Student: The target is Control of competence regulator ComK, YlbF/YmcA, from Bacillota.

Target sequence: MDINKKALELANSIKSSDEFKLMKKSKSQLDKNKNLKRQLDNYIDKKNKLYSNNRIEDASSKLVELNKEYQEFFNLPLVSSYMKSTRDFNNLMEKVYKSIEKELLK

Starting minibinder: MTRRERAERRLERLAERYLRIIKNLDPESRREARAQFFLDAFDLAEDDDDFAEILLFIFAVMALERRAS

A model of the two together, with the target as the first chain:
Amino acid sequence: MDINKKALELANSIKSSDEFKLMKKSKSQLDKNKNLKRQLDNYIDKKNKLYSNNRIEDASSKLVELNKEYQEFFNLPLVSSYMKSTRDFNNLMEKVYKSIEKELLK
Amino acid sequence: MTRRERAERRLERLAERYLRIIKNLDPESRREARAQFFLDAFDLAEDDDDFAEILLFIFAVMALERRAS
């Protein structure tokens, strides 16, 4: 058995998945809208600064307020689709990793 | 410095940043940050071999994350 060939087959399966394709497509659609892209980048920057500059208890409270500030932004269809696609792809990757981990730990 | 070495350094910096920011995040925010890391990492791939190498690197990072949690 060629383990390197199996690894490439797994990678190609992920690359071909609906989850990966939707994530790439929704990111591309979001990036084409300059204002939405800028607002998303601003949100990510503010969120990262909250967790870099604060204790987790304080950051969590401030995140609630930040999410209220951006509530209408996240309801926009392009943003909502992008966020959903990132969650779905993350779930796929988690499922793949957990399947491998379970077999190794038997 | 080669193209491969530059790409590896960029990938390592992405992982270091990701691992730093998730230390103090709630579970849902950690999942969102992980998806962003995956996207940014896979965007570095120029061919299928790069994609496979990045996938293996991602699994190593996920293993480190689980050990630290």
């Amino acid at each position: 058995m060629d383990i390197n060939k199996k690894a490439l087959e797994l990678a190609n399966s992920i690359k071909s998945s609906d989850e990966f394709k939707l994530m790439k497509k929704s990111k591309s659609q979001l990036d084409k809208n300059k204002n939405l892209k800028r607002q998303l980048d601003n949100y990510i920057d503010k969120k990262n600064k909250l967790y870099s500059n604060n204790r987790i208890e304080d950051a969590s409270s401030k995140l609630v307020e930040l999410n209220k500030e951006y509530q209408e932004f996240f309801n926009l269809p392009l943003v909502s689709s992008y966020m959903k696609s990132t969650r779905d792809f993350n779930n796929l990757m988690e499922k793949v990793y957990k399947s491998i981990e379970k077999e190794l730990l038997k | 410095m080669t193209r491969r070495e530059r790409a590896e350094r960029r990938l390592e910096r992405l992982a270091e940043r990701y691992l730093r920011i998730i230390k103090n995040l709630d579970p849902e925010s950690r999942r969102e940050a992980r998806a962003q890391f995956f996207l940014d990492a896979f965007d570095l791939a120029e061919d299928d071999d790069d994609f496979a190498e990045i996938l293996l690197f991602i699994f190593a990072v996920m293993a480190l994350e689980r050990r630290a949690s």

Tutor: All structures here are modelled, and every effect on binding is a computed judgment of the interface, not a measurement.

Student: What do Leu39Ser and Phe59Gln do to the binder?

Tutor: Predicted binding is far weaker, and no reliable pose emerges. In the starting design, our baseline, Leu39 on helix 2 rests against target Met23, Lys27 and Tyr82, while Phe59 on helix 3 meets target Tyr97 and Ile100. Polar replacements probably cover these largely nonpolar surfaces poorly.

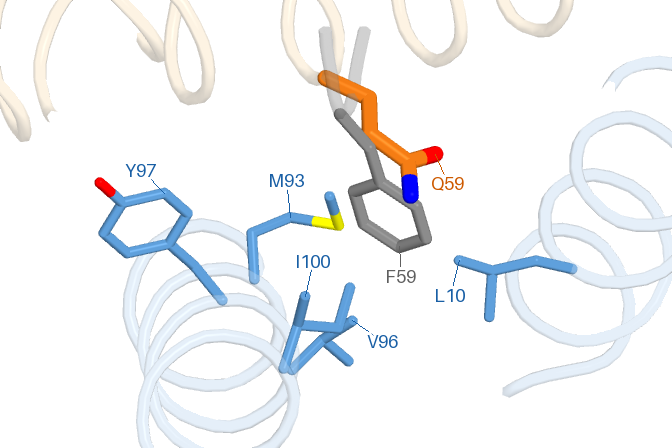
Phe59Gln near target Tyr97 and Ile100, with the old side chain gray, the new one orange and target residues blue. These views use one predicted model apiece and draw its polar contacts as dashes; the discussion ignores those that don't recur across predictions.

Student: What about Arg34Lys with Phe42Ile?

Tutor: The calculation strongly disfavors this variant and cannot place it with confidence. Both positions lie on helix 2. Arg34 hydrogen-bonds to target Asn90 and forms a salt bridge with Glu94, while Phe42 nestles against target Phe20, Phe89 and Met93. Lysine keeps the charge but has fewer hydrogen-bond donors, and isoleucine lacks the ring. Either could be responsible.

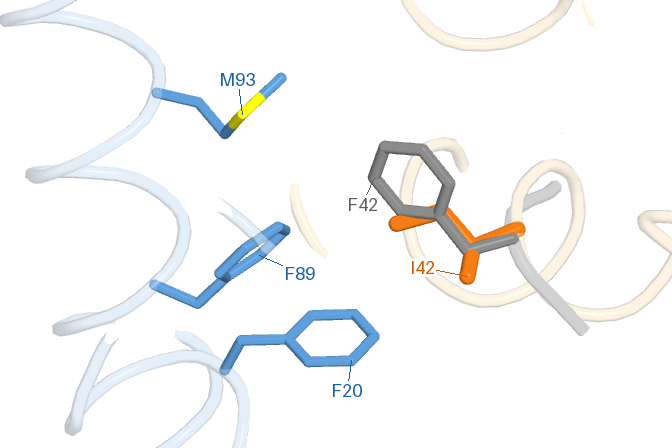
Phe42Ile beside target Phe20, Phe89 and Met93.

Student: And Asn24Ser with Phe38Tyr?

Tutor: Predicted affinity is about the same, so the baseline stays. Ser24, on helix 1, gives up asparagine's contact with target Ile56 and only grazes Tyr51. Tyr38, on helix 2, loses target Asn90 but keeps Phe89 and Met93, which suggests room for a hydroxyl there.

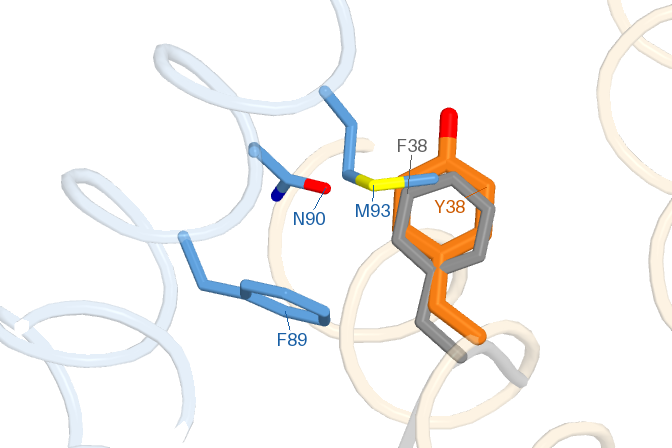
Phe38Tyr with target Phe89, Asn90 and Met93.

Student: How do Leu25Phe and Phe51Tyr fare?

Tutor: The variant is predicted to bind worse. Loop residue 25 touches target Tyr51 either way. On helix 3, the binder's new Tyr51 keeps target Lys15 and Phe20 but loses Ala11 and Ile14, so a hydroxyl may fit that nonpolar pocket badly. Binder Asp43 also loses its salt bridge to target Lys24.

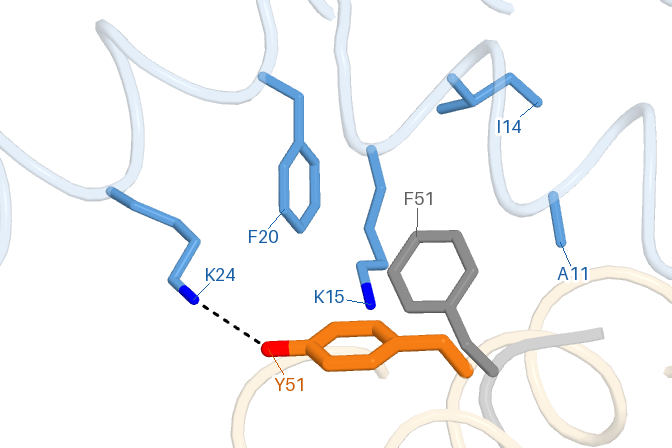
Phe51Tyr among target Ala11, Ile14, Lys15 and Phe20.

Student: What happens with Ala35Gln and Leu55Lys?

Tutor: Predicted affinity is lower, with no trustworthy pose. Ala35, on helix 2, sits against target Thr86, where glutamine may be too large. Leu55, on helix 3, lies among target Leu10, Ala11, Ile14 and Met93, where burying a charge would probably be costly.

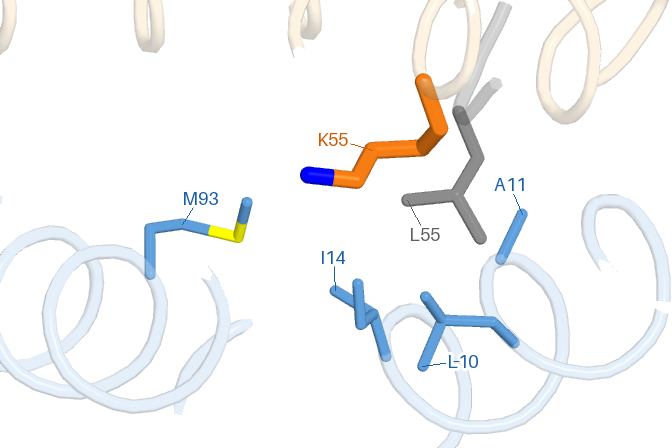
Leu55Lys near target Leu10, Ala11, Ile14 and Met93.

Student: Take Arg34His with Phe51Trp.

Tutor: Predicted binding is much weaker, and the placement is uncertain. Histidine is short and mostly neutral, a poor substitute for arginine opposite target Glu94. Tryptophan may overfill the pocket at target Ala11 and Ile14, consistent with the tyrosine result.

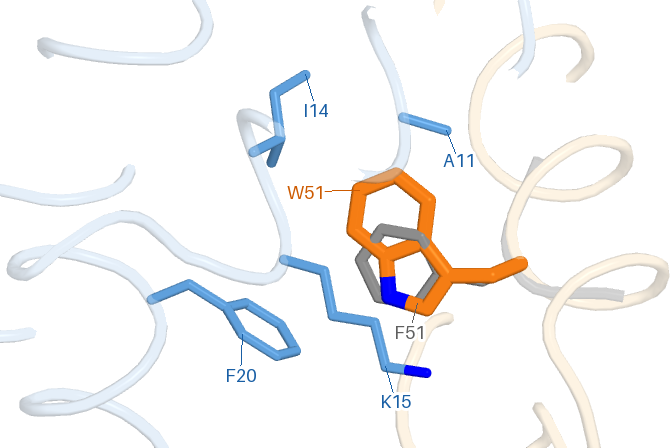
Phe51Trp laid onto the baseline pose, beside target Ala11, Ile14, Lys15 and Phe20.

Student: What of Asp26Ile and Arg34Tyr?

Tutor: These are heavily disfavored by the calculation, again without a dependable pose. Asp26, in the loop, only brushes target Tyr51 and Leu63, while tyrosine cannot make Arg34's salt bridge. Arginine's reach and charge seem important, although each replacement has come with another change.

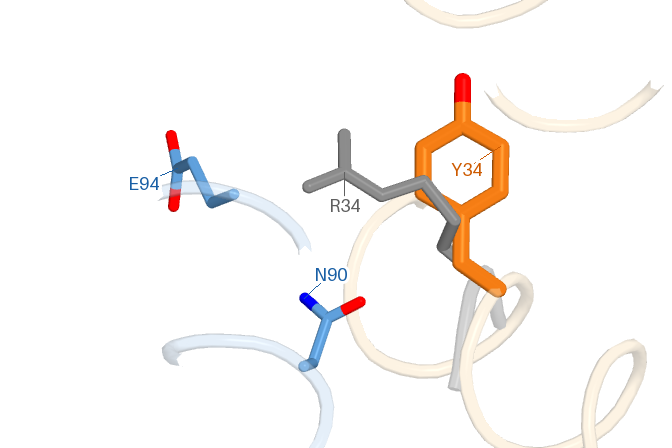
Arg34Tyr facing target Asn90 and Glu94.

Student: How about Gln36Gly with Phe59Ile?

Tutor: Predicted binding is essentially unchanged, and the baseline stands. Glycine removes Gln36's hydrogen bond from helix 2 to target Tyr82. Ile59 keeps target Tyr97 but loses Ile100. Those contacts may be dispensable, or offset by new ones such as binder Ala52 against target Leu8.

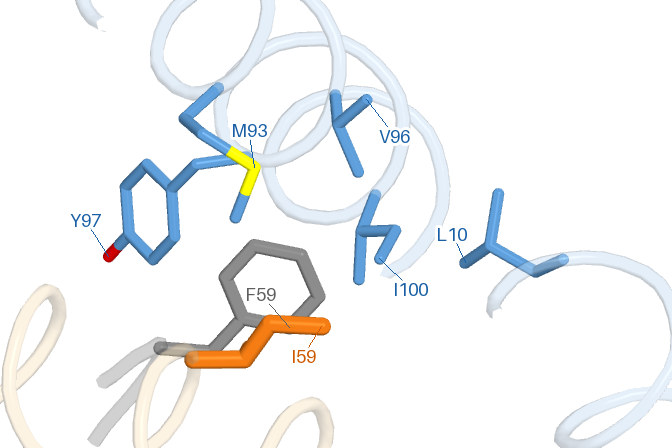
Phe59Ile near target Tyr97 and Ile100.

Student: And Gln36Lys with Leu39Ile?

Tutor: The calculation has no real preference, so neither is kept. Lys36 finds no lasting partner, and Ile39 holds target Met23 and Lys27 while releasing Tyr82. The binder apparently manages without these links to Tyr82.

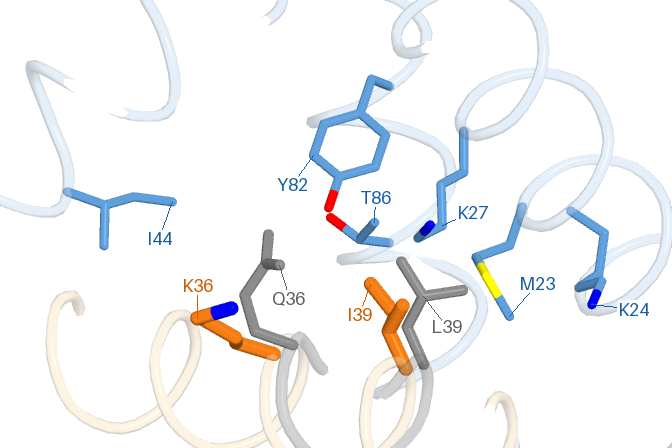
Leu39Ile and Gln36Lys near target Met23, Lys27, Ile44 and Tyr82.

Student: What do Ala35Leu and Met62Phe bring?

Tutor: Predicted binding is weaker. Leu35 adds target Asn90 to its Thr86 contact, and Phe62, on helix 3, stays against target Tyr97 and adds a backbone hydrogen bond. However, binder Glu32 and Arg34 lose their salt bridges to target Lys47 and Glu94. The added bulk may nudge helix 2 out of place.

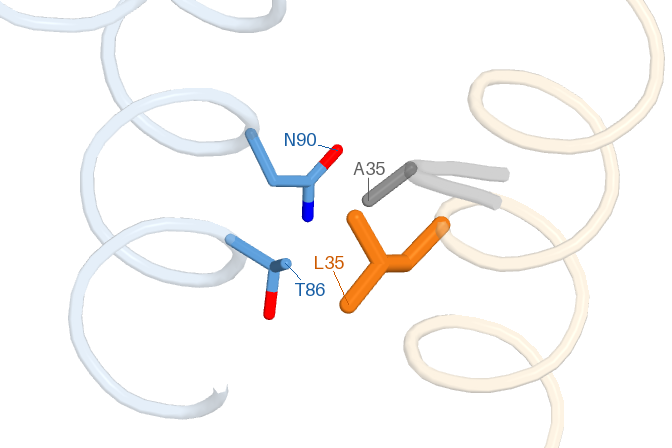
Ala35Leu beside target Thr86 and Asn90.

Student: How does Leu25Met with Leu39Val come out?

Tutor: It is predicted to bind far better and becomes the baseline. Met25 keeps the contact with target Tyr51. Val39 retains target Met23 and Lys27 and trades Tyr82 for Thr86. Nearby, binder Ala35 gains target Asn90, binder Arg31 makes a backbone hydrogen bond with it, and binder Gln36 moves from target Tyr82 to Ile44. A shorter nonpolar side chain may let helix 2 settle closer, though Met25 could contribute too.

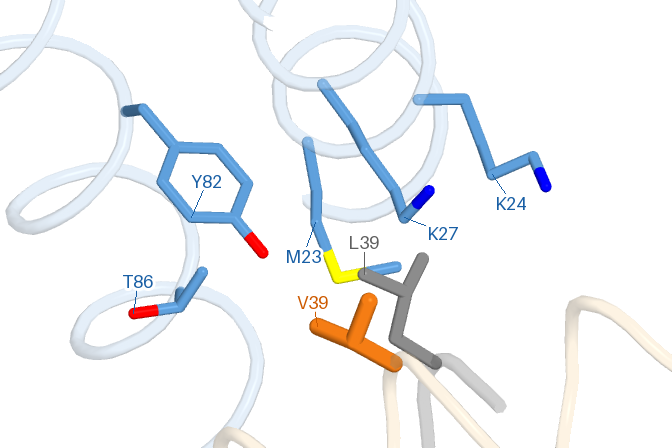
Leu39Val among target Met23, Lys27, Tyr82 and Thr86.

Student: What about Ile21Leu and Phe59Leu?

Tutor: Predicted affinity is level with the baseline, which stays. Residue 21, on helix 1, shifts from target Tyr51 to Asn48, and binder Asp26 and Ser29 gain hydrogen bonds to that tyrosine. Leu59 keeps target Tyr97 but loses Val96 and Ile100. A gain and a loss may be cancelling.

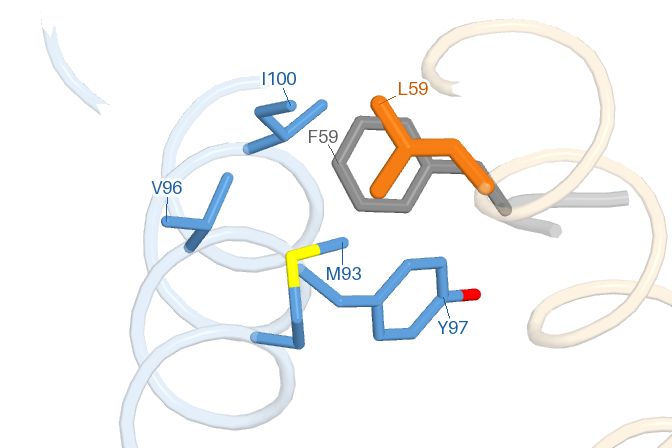
Phe59Leu with target Val96, Tyr97 and Ile100.

Student: Consider Glu32Phe with Phe42Leu.

Tutor: Predicted affinity is much lower. On helix 2, Phe32 exchanges the salt bridge with target Lys47 for packing against Ile44, Met83 and Thr86. Leu42 keeps target Phe20 but no longer reaches Phe89 or Met93. Together with the isoleucine variant, this suggests that position 42 needs its ring, though the lost charge pair may also matter.

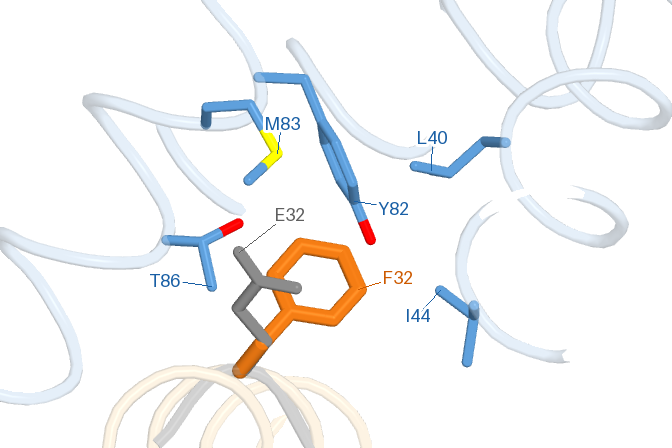
Glu32Phe near target Ile44, Met83 and Thr86, with the old binder laid onto the new pose.

Student: And Ile21Leu with Gln36Phe?

Tutor: Predicted binding is stronger, and both changes enter the baseline. Leu21 again moves to target Asn48, with binder Asp26 and Ser29 hydrogen-bonding to target Tyr51, and Ser29 also to Lys47. Phe36 spans target Ile44 and Met83, where glutamine touched only Ile44. A ring plausibly suits this greasy patch, but neither change appears alone.

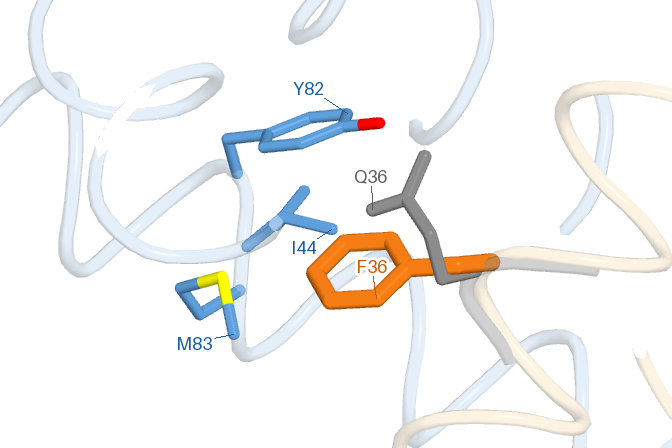
Gln36Phe near target Ile44, Tyr82 and Met83.

Student: What follows from Asp26Ser and Phe38Gln?

Tutor: The calculation disfavors them. Ser26 preserves the hydrogen bond to target Tyr51. Gln38 hydrogen-bonds to target Asn90 and still touches Met93, but loses Phe89. Either the missing ring or the missing charge could be the cost.

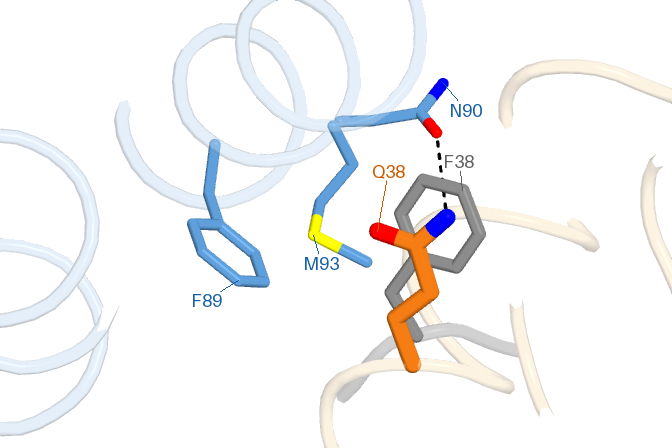
Phe38Gln beside target Phe89, Asn90 and Met93.

Student: What about Phe36Gln with Val39Leu?

Tutor: This variant is predicted to bind far worse. Gln36 loses target Met83 and only skims Ile44 and Tyr82. Leu39 regains target Tyr82, but binder Ala35 loses target Asn90, and binder Asp43 loses a salt bridge to target Lys27. Since Leu21 and Met25 remain, positions 36 and 39 together appear to carry much of the improvement.

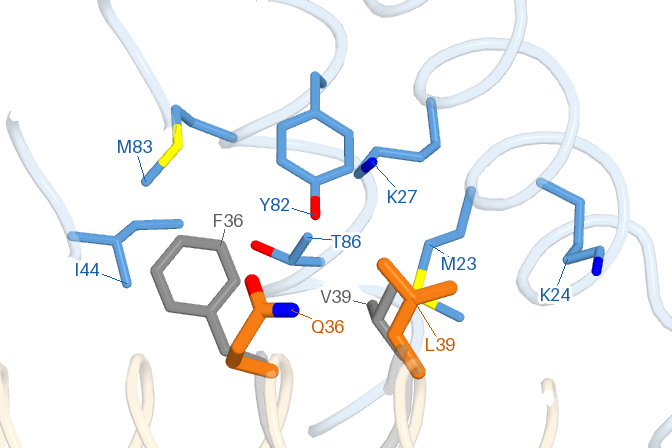
Val39Leu and Phe36Gln among target Met23, Lys27, Ile44, Tyr82 and Met83.

Student: How do Ile22Ala and Phe38Gln compare with the baseline?

Tutor: Predicted binding is about equal, so they are not kept. Residue 22, on helix 1, has no stable target contact either way. Gln38 again gives up target Phe89 and hydrogen-bonds to Asn90, while binder Asn24 gains hydrogen bonds to the backbone of target Tyr51 and Asn54. Either those compensate, or Gln38 is tolerated and Asp26Ser caused the earlier drop.

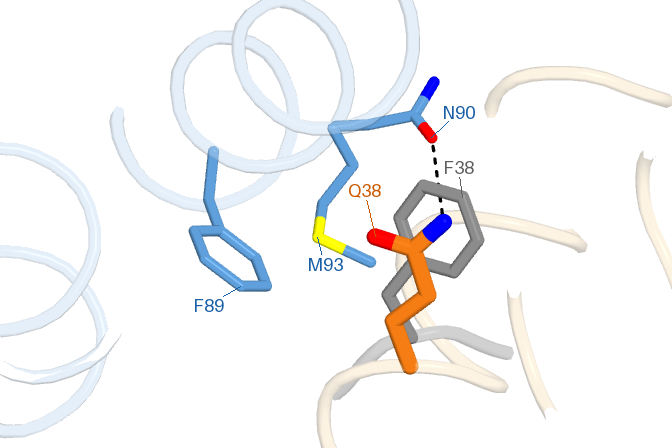
Phe38Gln with target Phe89, Asn90 and Met93.

Student: And Phe36Val with Phe59Met?

Tutor: Predicted affinity is lower. Val36 touches target Ile44 but falls short of Met83, and Met59 keeps target Val96 and Tyr97 but not Ile100. Other variants tolerate losing Ile100, so the smaller residue at 36 seems the likelier cause.

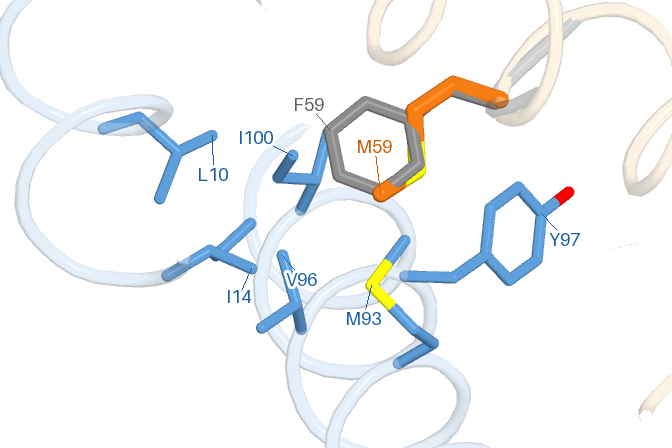
Phe59Met near target Val96, Tyr97 and Ile100.

Student: What do Ala35Ile and Phe59Val do?

Tutor: Predicted binding is far weaker. Ile35 adds target Arg87 to Thr86 and Asn90, but binder Arg31 and Arg34 lose their hydrogen bonds to Asn90, perhaps through crowding. Val59 holds target Ile100 but leaves Val96 and Tyr97, so it may be too short.

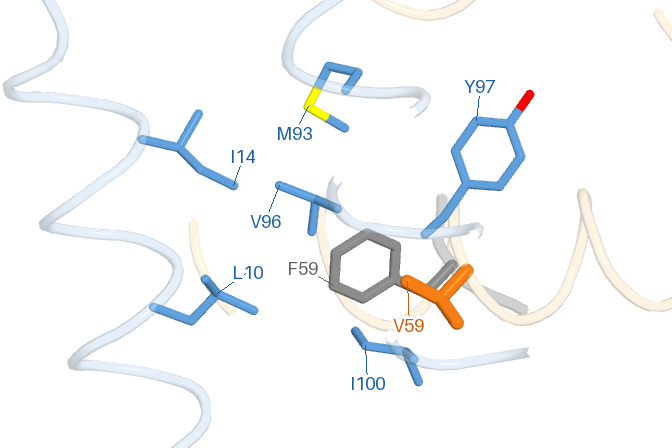
Phe59Val near target Val96, Tyr97 and Ile100.

Student: Which design is best overall?

Tutor: The one carrying Ile21Leu, Leu25Met, Gln36Phe and Leu39Val. It is predicted to bind far better than the start, with a confidently modelled interface.

Final sequence: MTRRERAERRLERLAERYLRLIKNMDPESRREARAFFFVDAFDLAEDDDDFAEILLFIFAVMALERRAS

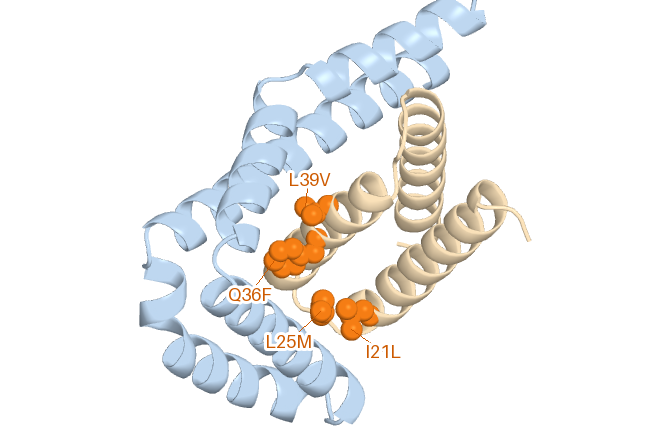
The final complex, with the target pale blue, the binder pale orange and the side chains that differ from the start as orange spheres.

Student: What does this target want from a binder?

Tutor: Changes came in pairs, so individual roles are inferred, but the predictions favor a closely fitted nonpolar core on helices 2 and 3. Binder Phe42 covers target Phe20, Phe89 and Met93, while binder Phe51 and Leu55 fill the space by target Ala11 and Ile14. Position 59 suits a sizeable nonpolar side chain that reaches target Tyr97. Position 38 is more forgiving, accepting tyrosine and, in one setting, glutamine.

Along helix 2, the calculation favors small Ala35 against target Thr86, compact Val39 against target Met23 and Lys27, and aromatic Phe36 over target Ile44 and Met83. Around this core, it favors keeping binder Arg34 with target Asn90 and Glu94, binder Glu32 with target Lys47, and the hydrogen bonds from binder Asp26 and Ser29 to target Tyr51.

The predictions argue against enlarging binder position 35 or 51, shrinking 42, replacing Arg34, or putting polar or charged side chains at 39, 55 or 59. An added contact is expected to help little if it displaces its neighbors.